# Side-chain swaps in an antibody Fv against a maturase-domain protein

The target is a group II intron maturase-specific domain-containing protein from Streptomycetaceae.

Target sequence: MRGWHLHTRTDLTFQELARRVNPKVAGWINYYGRFRPWELIPLLARINTYLLRWIRKKYKRLAAKRKALAKLQEIARRYPRMFAHWRLSPSQSAVLV

Starting Fv, with heavy chain (HC) and light chain (LC) each numbered sequentially: VH: QVQLQESGPGLVKPSETLSLTCTVSGFSVSDDLWHWVRQAPGKGLEWLGVIYGYAFAFYNTPFTSRLTISVDTSKNQFSLKLSSVTAADTAVYYCARSYEGTFDHWGQGTLVTVSS VL: EIVLTQSPDFQSVTPKEKVTITCRASQSLSNFVHWYQQKPDQSPKLLIKHVSTLVSGIPSRFSGSGSGTDFTLTINSLEAEDAATYYCQQTSNISWTFGQGTKLEIK

The two are predicted to dock like this:
Amino acid sequence: MRGWHLHTRTDLTFQELARRVNPKVAGWINYYGRFRPWELIPLLARINTYLLRWIRKKYKRLAAKRKALAKLQEIARRYPRMFAHWRLSPSQSAVLV
Amino acid sequence: QVQLQESGPGLVKPSETLSLTCTVSGFSVSDDLWHWVRQAPGKGLEWLGVIYGYAFAFYNTPFTSRLTISVDTSKNQFSLKLSSVTAADTAVYYCARSYEGTFDHWGQGTLVTVSS
Amino acid sequence: EIVLTQSPDFQSVTPKEKVTITCRASQSLSNFVHWYQQKPDQSPKLLIKHVSTLVSGIPSRFSGSGSGTDFTLTINSLEAEDAATYYCQQTSNISWTFGQGTKLEIK
Repeated sequence: MRGWHLHTRTDLTFQELARRVNPKVAGWINYYGRFRPWELIPLLARINTYLLRWIRKKYKRLAAKRKALAKLQEIARRYPRMFAHWRLSPSQSAVLV
Repeated sequence: QVQLQESGPGLVKPSETLSLTCTVSGFSVSDDLWHWVRQAPGKGLEWLGVIYGYAFAFYNTPFTSRLTISVDTSKNQFSLKLSSVTAADTAVYYCARSYEGTFDHWGQGTLVTVSS
Repeated sequence: EIVLTQSPDFQSVTPKEKVTITCRASQSLSNFVHWYQQKPDQSPKLLIKHVSTLVSGIPSRFSGSGSGTDFTLTINSLEAEDAATYYCQQTSNISWTFGQGTKLEIK
């Protein structure tokens, strides 16, 4: 996720963002699932955090963390297979502090 | 030293929401993997789900529609909510920490009975 | 879902004898199989991690082995305090599962 430099690409749609990240995310899921399965969950958490940063930059009225989380949850509920890591787990609430 | 303690009502009515809290000491709740596991009377252990920090939770398949796990970092706690409970949800509920794929710390467990 | 089936469900054993408990997986696993001990009215306790690694503070009479779909917990010289229920657990994927348990009692 460091080196993606996609958090500033707010010109992209959710689908375009997913197309760019999904091949890398799928590769990581396969690697960690085989060799370090206990690290997979922290990885998936970091991907969702990255998506939250992207939402907060793309949508000015969603800059508040709580609103950005609600948007992410809505997209994940409506399109549960859009991002590769959502296919492992149905979209679920993430609690932000 | 890491310590976990479950708390919440011991009796819940059918169709209502079971709600439990795990208070964590010795570690930040934001830094590790936190789990709920339950055990019906006389039965085996059943893993319910996990949360990492505040950004990701993953639930065992039978519970994906009813279970929510959440974190409160200000109180160093994580919580379980299980909606639409029935008698089948009567169990001892454990909170646990995992490290490298194993549960290395457990709470003492709290019995929750679902009854009218 | 990966199902773990333990054998036997129950065993009554004599002190100082060797006890073997098996855990069979519904599909081939890596070395992400673990064993827990649970005494009545207590939380589970981790004994063996990653098939064969003995957890610090656990007596050396406990050992683990196995690969593929077949895994074994062994107690080489049973002591009275070992009367408990034993569970295998797999963490080879994100959806973790336990075996149904094996209860050991002392004759």

All structures and binding outcomes here are computed predictions, not measurements.

1. The first swap is HC G53V, at a CDR-H2 glycine with no stable target contact. Predicted affinity decreases, so the starting design remains the reference, the best design so far. The mutant cannot be docked reliably. Valine's branching next to the backbone may suit this loop poorly.

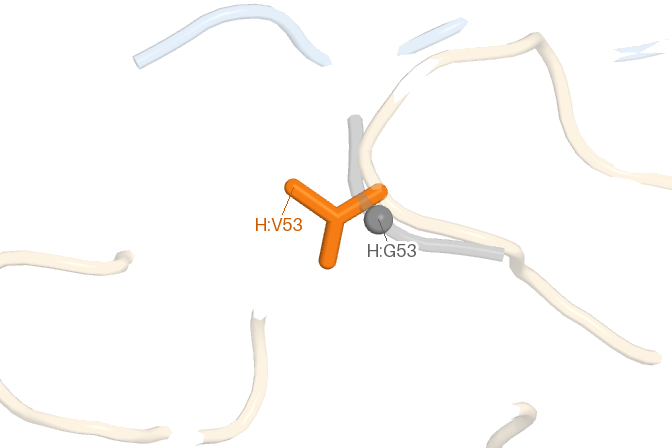
HC G53V overlaid on the reference pose, with old side chains gray and new ones orange; target residues, blue in other close-ups, are too distant to appear. Only one of the repeated predictions is pictured each time, with dashes for its possible hydrogen bonds; the discussion ignores those that don't recur across predictions.

2. HC A55Q replaces an alanine that rests on target A45 and hydrogen-bonds through its backbone to target N48. This mutant is predicted to bind about as well as the reference and is set aside. Glutamine instead makes a backbone-to-backbone hydrogen bond with target V97, plausibly an even trade.

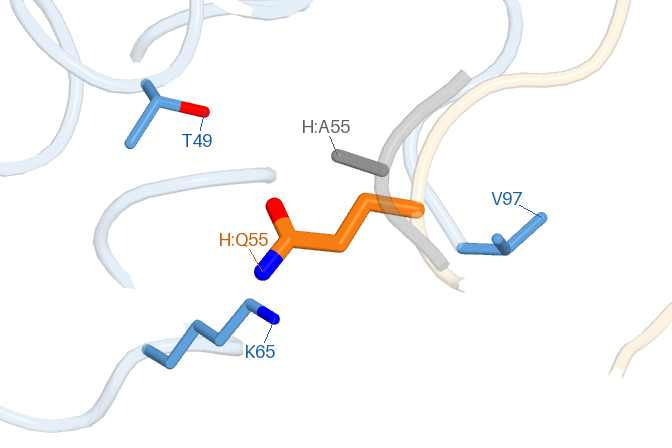
HC A55Q with target T49, K65 and V97, the old binder overlaid on the new pose.

3. HC G101W comes paired with LC F32M. The CDR-H3 glycine grazes target W38, while the CDR-L1 phenylalanine lies against target P37 and W38. If tested, the pair is expected to fall far behind the reference. No reliable pose emerges. Crowding by tryptophan or loss of the phenylalanine ring could each contribute.

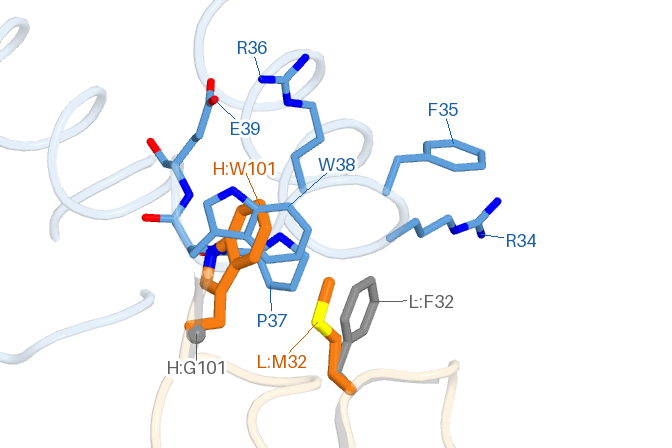
HC G101W and LC F32M overlaid on the reference pose, near target F35, P37 and W38.

4. HC Y52K changes a CDR-H2 tyrosine that sits against target P42 and A45. Introduced into this binder, it is a predicted improvement and becomes the reference. Lysine keeps the contact with target A45 and shows no salt bridge. Its slim, flexible chain may fit beside the helix more easily than a ring.

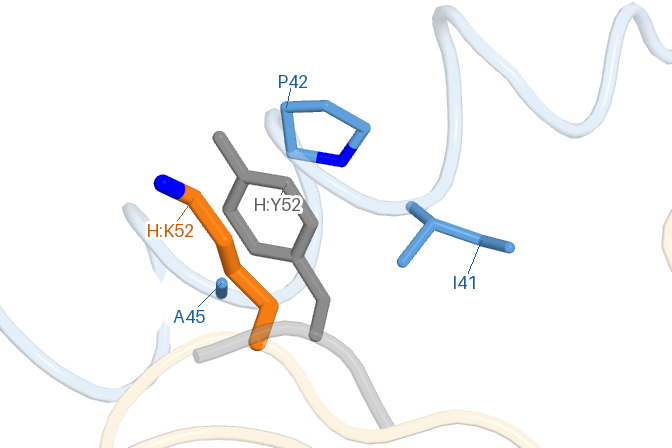
HC Y52K beside target I41, P42 and A45.

5. LC I94L alters a CDR-L3 isoleucine that touches target I41. Predicted affinity is maintained, and the reference stands. Leucine reaches both L40 and I41 on the target, suggesting that this hydrophobic patch accepts either shape.

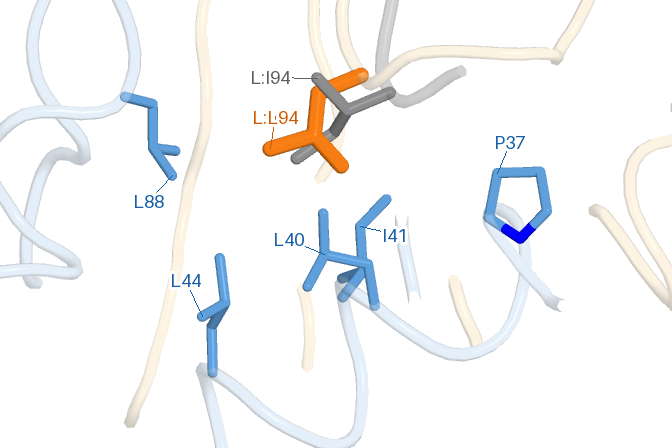
LC I94L among target P37, L40, I41, L44 and L88.

6. LC N93D and LC I94Y replace an asparagine that skims target P37 and the isoleucine on target I41. Modelled binding is about the same, and neither swap is kept. Aspartate still only skims target P37. Tyrosine contacts target G33, P37, L40 and L88 and hydrogen-bonds to the backbones of target I29 and G33. Lost contacts may offset this: the position leaves target I41, and HC T64 leaves target Q92.

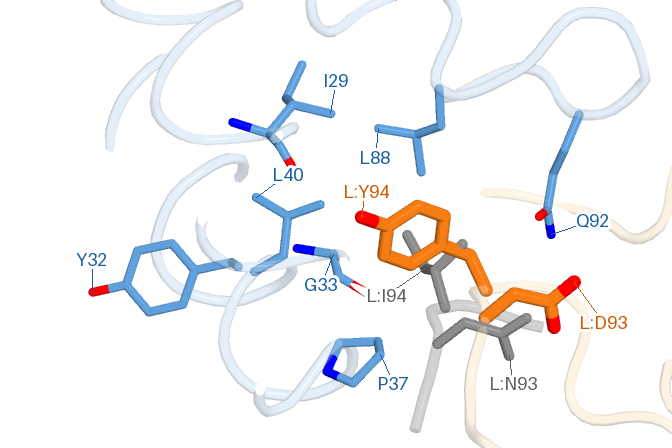
LC N93D and I94Y with target I29, G33, P37, L40 and L88.

7. HC L33V shortens a CDR-H1 leucine lying against target I41 and P42. The mutant is predicted to finish far ahead of the reference and takes its place. Valine retains target I41, while HC K52 gains target I41 and LC I94 gains target L88. The smaller hydrophobic group probably lets neighboring loops settle against the target.

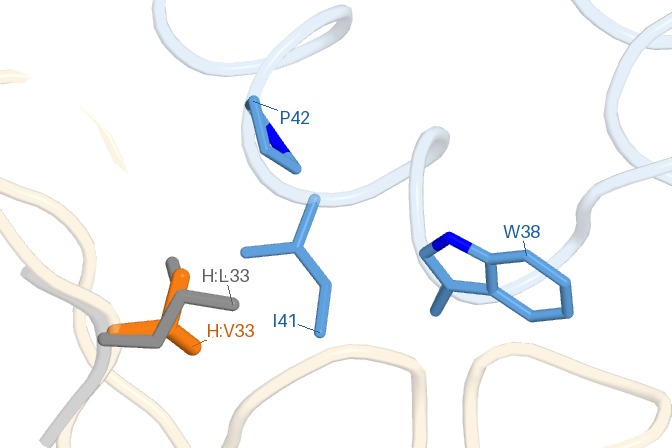
HC L33V beside target W38, I41 and P42.

8. LC T91E swaps a CDR-L3 threonine that only brushes target P37. It is a predicted setback for binding and is dropped. Glutamate contacts target P37 more fully, and HC F58 gains target A94. The cost of placing a charge against nonpolar proline may outweigh those additions.

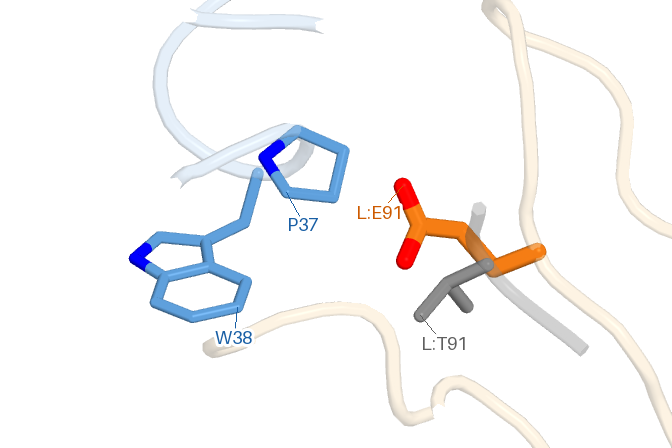
LC T91E next to target P37 and W38.

9. HC F58A replaces a CDR-H2 ring that leans on target loop residues S89 and Q92. Computed affinity decreases, so the reference is unchanged. Alanine hardly reaches target Q92. HC A55 and LC I94 gain target A45 and L40, respectively, but HC K52 and T64 lose target I41 and Q92. A methyl group seems to offer too little to hold the target loop.

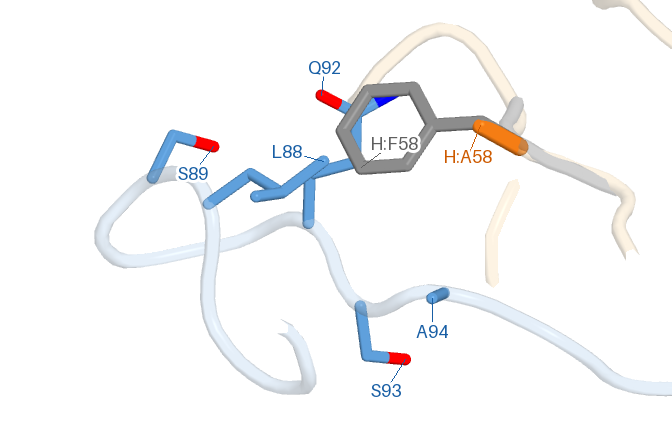
HC F58A with target S89, Q92 and A94.

10. LC H50T changes a CDR-L2 histidine at the fringe of target W38. The mutant is predicted to bind about equally well and is not carried forward. Threonine has no persistent target contact, suggesting that the histidine contributes little in this reference.

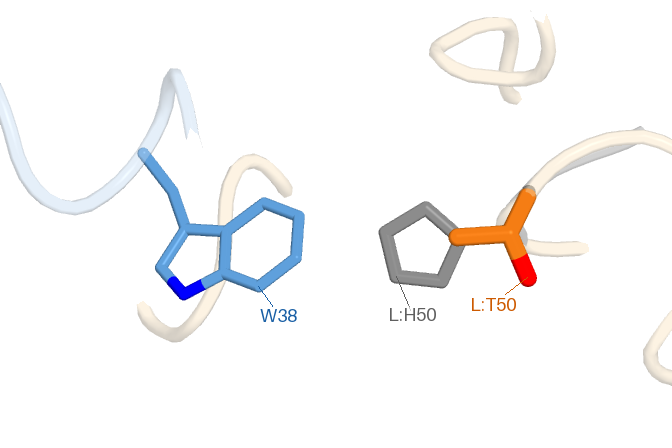
LC H50T near target W38.

11. HC E100R reverses the charge of a CDR-H3 glutamate lying against target W38. In a test, it is expected to come out level with the reference, which keeps glutamate. Arginine also lies against target W38, and HC Y59 gains target L96. The carbon stretch common to both side chains may matter more than the charge.

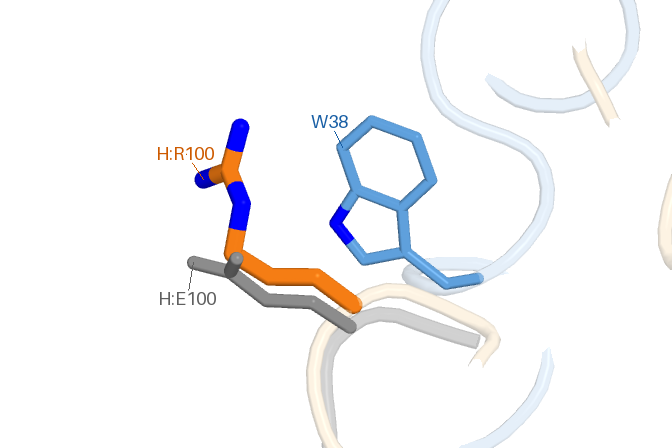
HC E100R beside target W38.

12. LC H50T now accompanies LC I94E, replacing the histidine near target W38 and the isoleucine on target I41 and L88. Together they are a large predicted setback and are discarded. The complex cannot be modelled with confidence. Since LC H50T alone is neutral, the likely cause is glutamate's charge facing a hydrophobic patch.

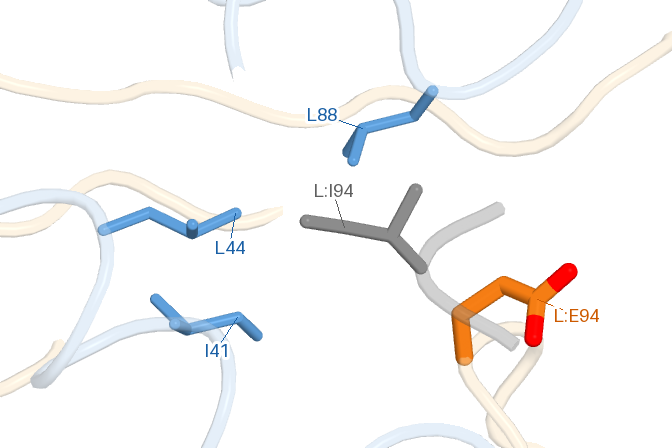
LC I94E with target I41, L44 and L88.

13. HC F58N and LC V51A replace the ring on target S89 and Q92 and a CDR-L2 valine with no lasting target contact. Predicted affinity increases, and both swaps enter the reference. Asparagine hydrogen-bonds to target S89 and S91, while alanine stays off the interface. HC V33, LC H50 and LC I94 gain target P42, W38 and L40, respectively; HC K52 and F56 lose target I41 and A94. Matching an amide to serine hydroxyls is a plausible benefit, though neither swap is tried alone.

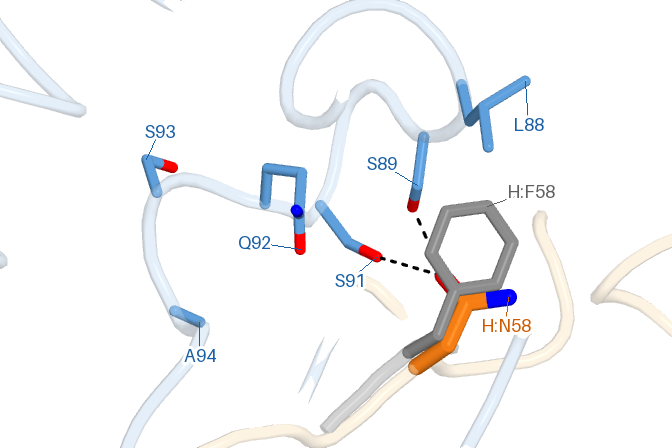
HC F58N with target S89, S91 and Q92.

14. LC F32L replaces the phenylalanine now spanning target F35, P37 and W38. This mutant is predicted to bind worse, so phenylalanine stays. Leucine keeps target P37 and W38 but misses F35, and LC I94 loses target L40. HC F56 and Y59 gain target A94 and S93, apparently too little to replace a broad ring on an aromatic surface.

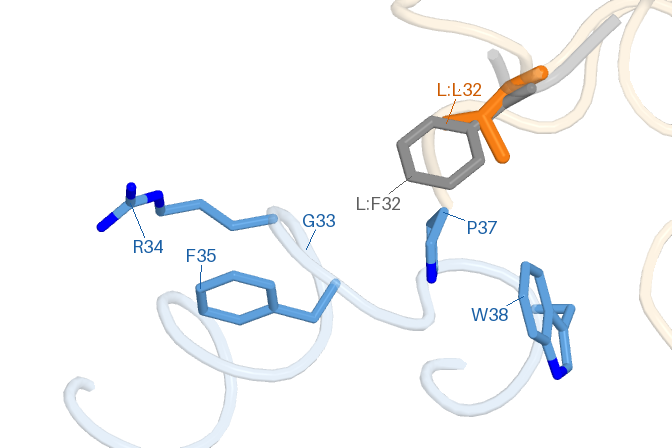
LC F32L beside target F35, P37 and W38.

15. HC G53N revisits the CDR-H2 glycine that makes no regular target contact. It is predicted to finish level with the reference and is not adopted. Asparagine just brushes target V97, and HC K52 loses target P42. Asparagine may tolerate glycine-like backbone shapes better than valine, although the two are tried in different references.

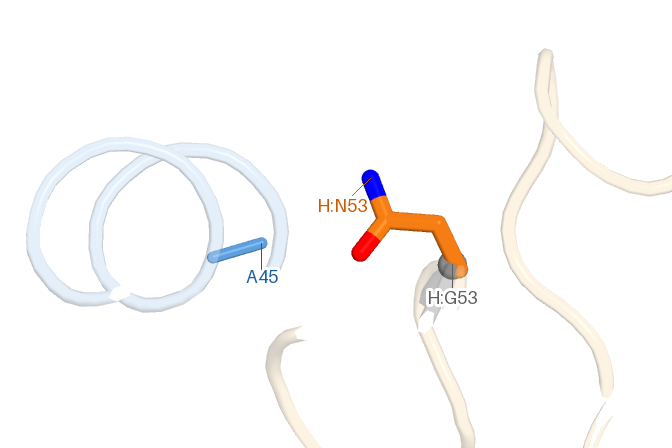
HC G53N near target A45.

16. LC T91W and LC S92V enlarge neighboring CDR-L3 residues. The threonine lightly touches target P37 and W38, and the serine grazes target G33 and P37. The pair is a large setback for computed binding and is not kept. Tryptophan presses against target P37 and W38, while valine makes no stable contact. HC V33 and V50 lose target P42 and I41, and HC K52 trades target A45 for I41. The added bulk may shift the HC out of position, but the swaps cannot be judged separately.

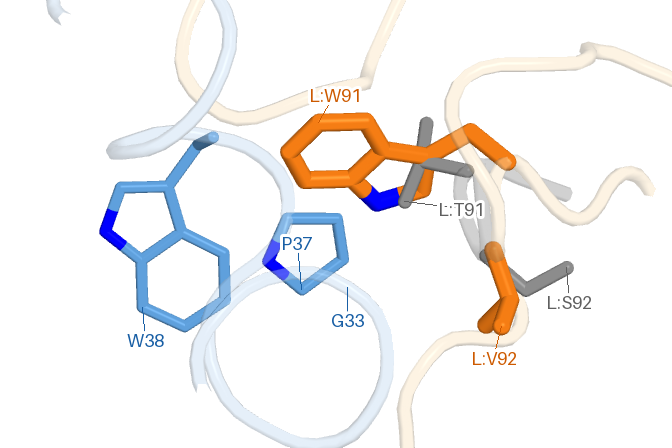
LC T91W and S92V with target G33, P37 and W38.

17. HC G101I adds a side chain to the glycine that grazes target W38. Predicted affinity decreases sharply, and the reference stands. There is no trustworthy pose from which to read contacts. Together with the mutant containing HC G101W, this suggests that CDR-H3 needs glycine's small size or backbone freedom here.

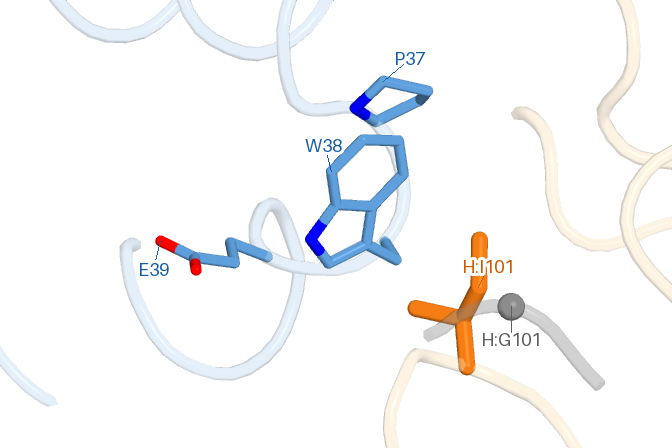
HC G101I with target P37, W38 and E39.

The best design overall is mutant 13, carrying HC L33V, Y52K and F58N with LC V51A. It is predicted to bind far better than the start, and its interface is modelled with confidence.

Final sequence: VH: QVQLQESGPGLVKPSETLSLTCTVSGFSVSDDVWHWVRQAPGKGLEWLGVIKGYAFANYNTPFTSRLTISVDTSKNQFSLKLSSVTAADTAVYYCARSYEGTFDHWGQGTLVTVSS VL: EIVLTQSPDFQSVTPKEKVTITCRASQSLSNFVHWYQQKPDQSPKLLIKHASTLVSGIPSRFSGSGSGTDFTLTINSLEAEDAATYYCQQTSNISWTFGQGTKLEIK

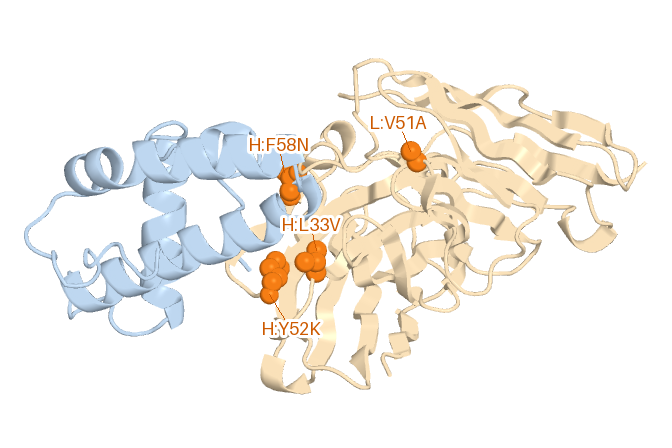
The final complex, with the target pale blue, the binder pale orange and side chains that differ from the start as orange spheres.

The predictions favor hydrophobic coverage of the target helix around I41, supplied by HC V33, V50 and F56 and LC I94 and W96. Compact valine is preferred to leucine at HC 33, and flexible lysine to tyrosine at HC 52, while LC 94 accepts isoleucine, leucine or tyrosine. Farther along, HC Y54 meets target L52 and K65, and the HC A55 backbone hydrogen-bonds to target N48.

Over target F35, P37 and W38, the predictions favor an aromatic ring at LC 32 and allow a long side chain of either charge at HC 100. At target S89 and S91, they appear to favor a hydrogen-bonding partner such as HC N58. They argue against glutamate at LC 91 or 94, added bulk at HC 101 or the LC 91–92 pair, valine at HC 53 and alanine at HC 58.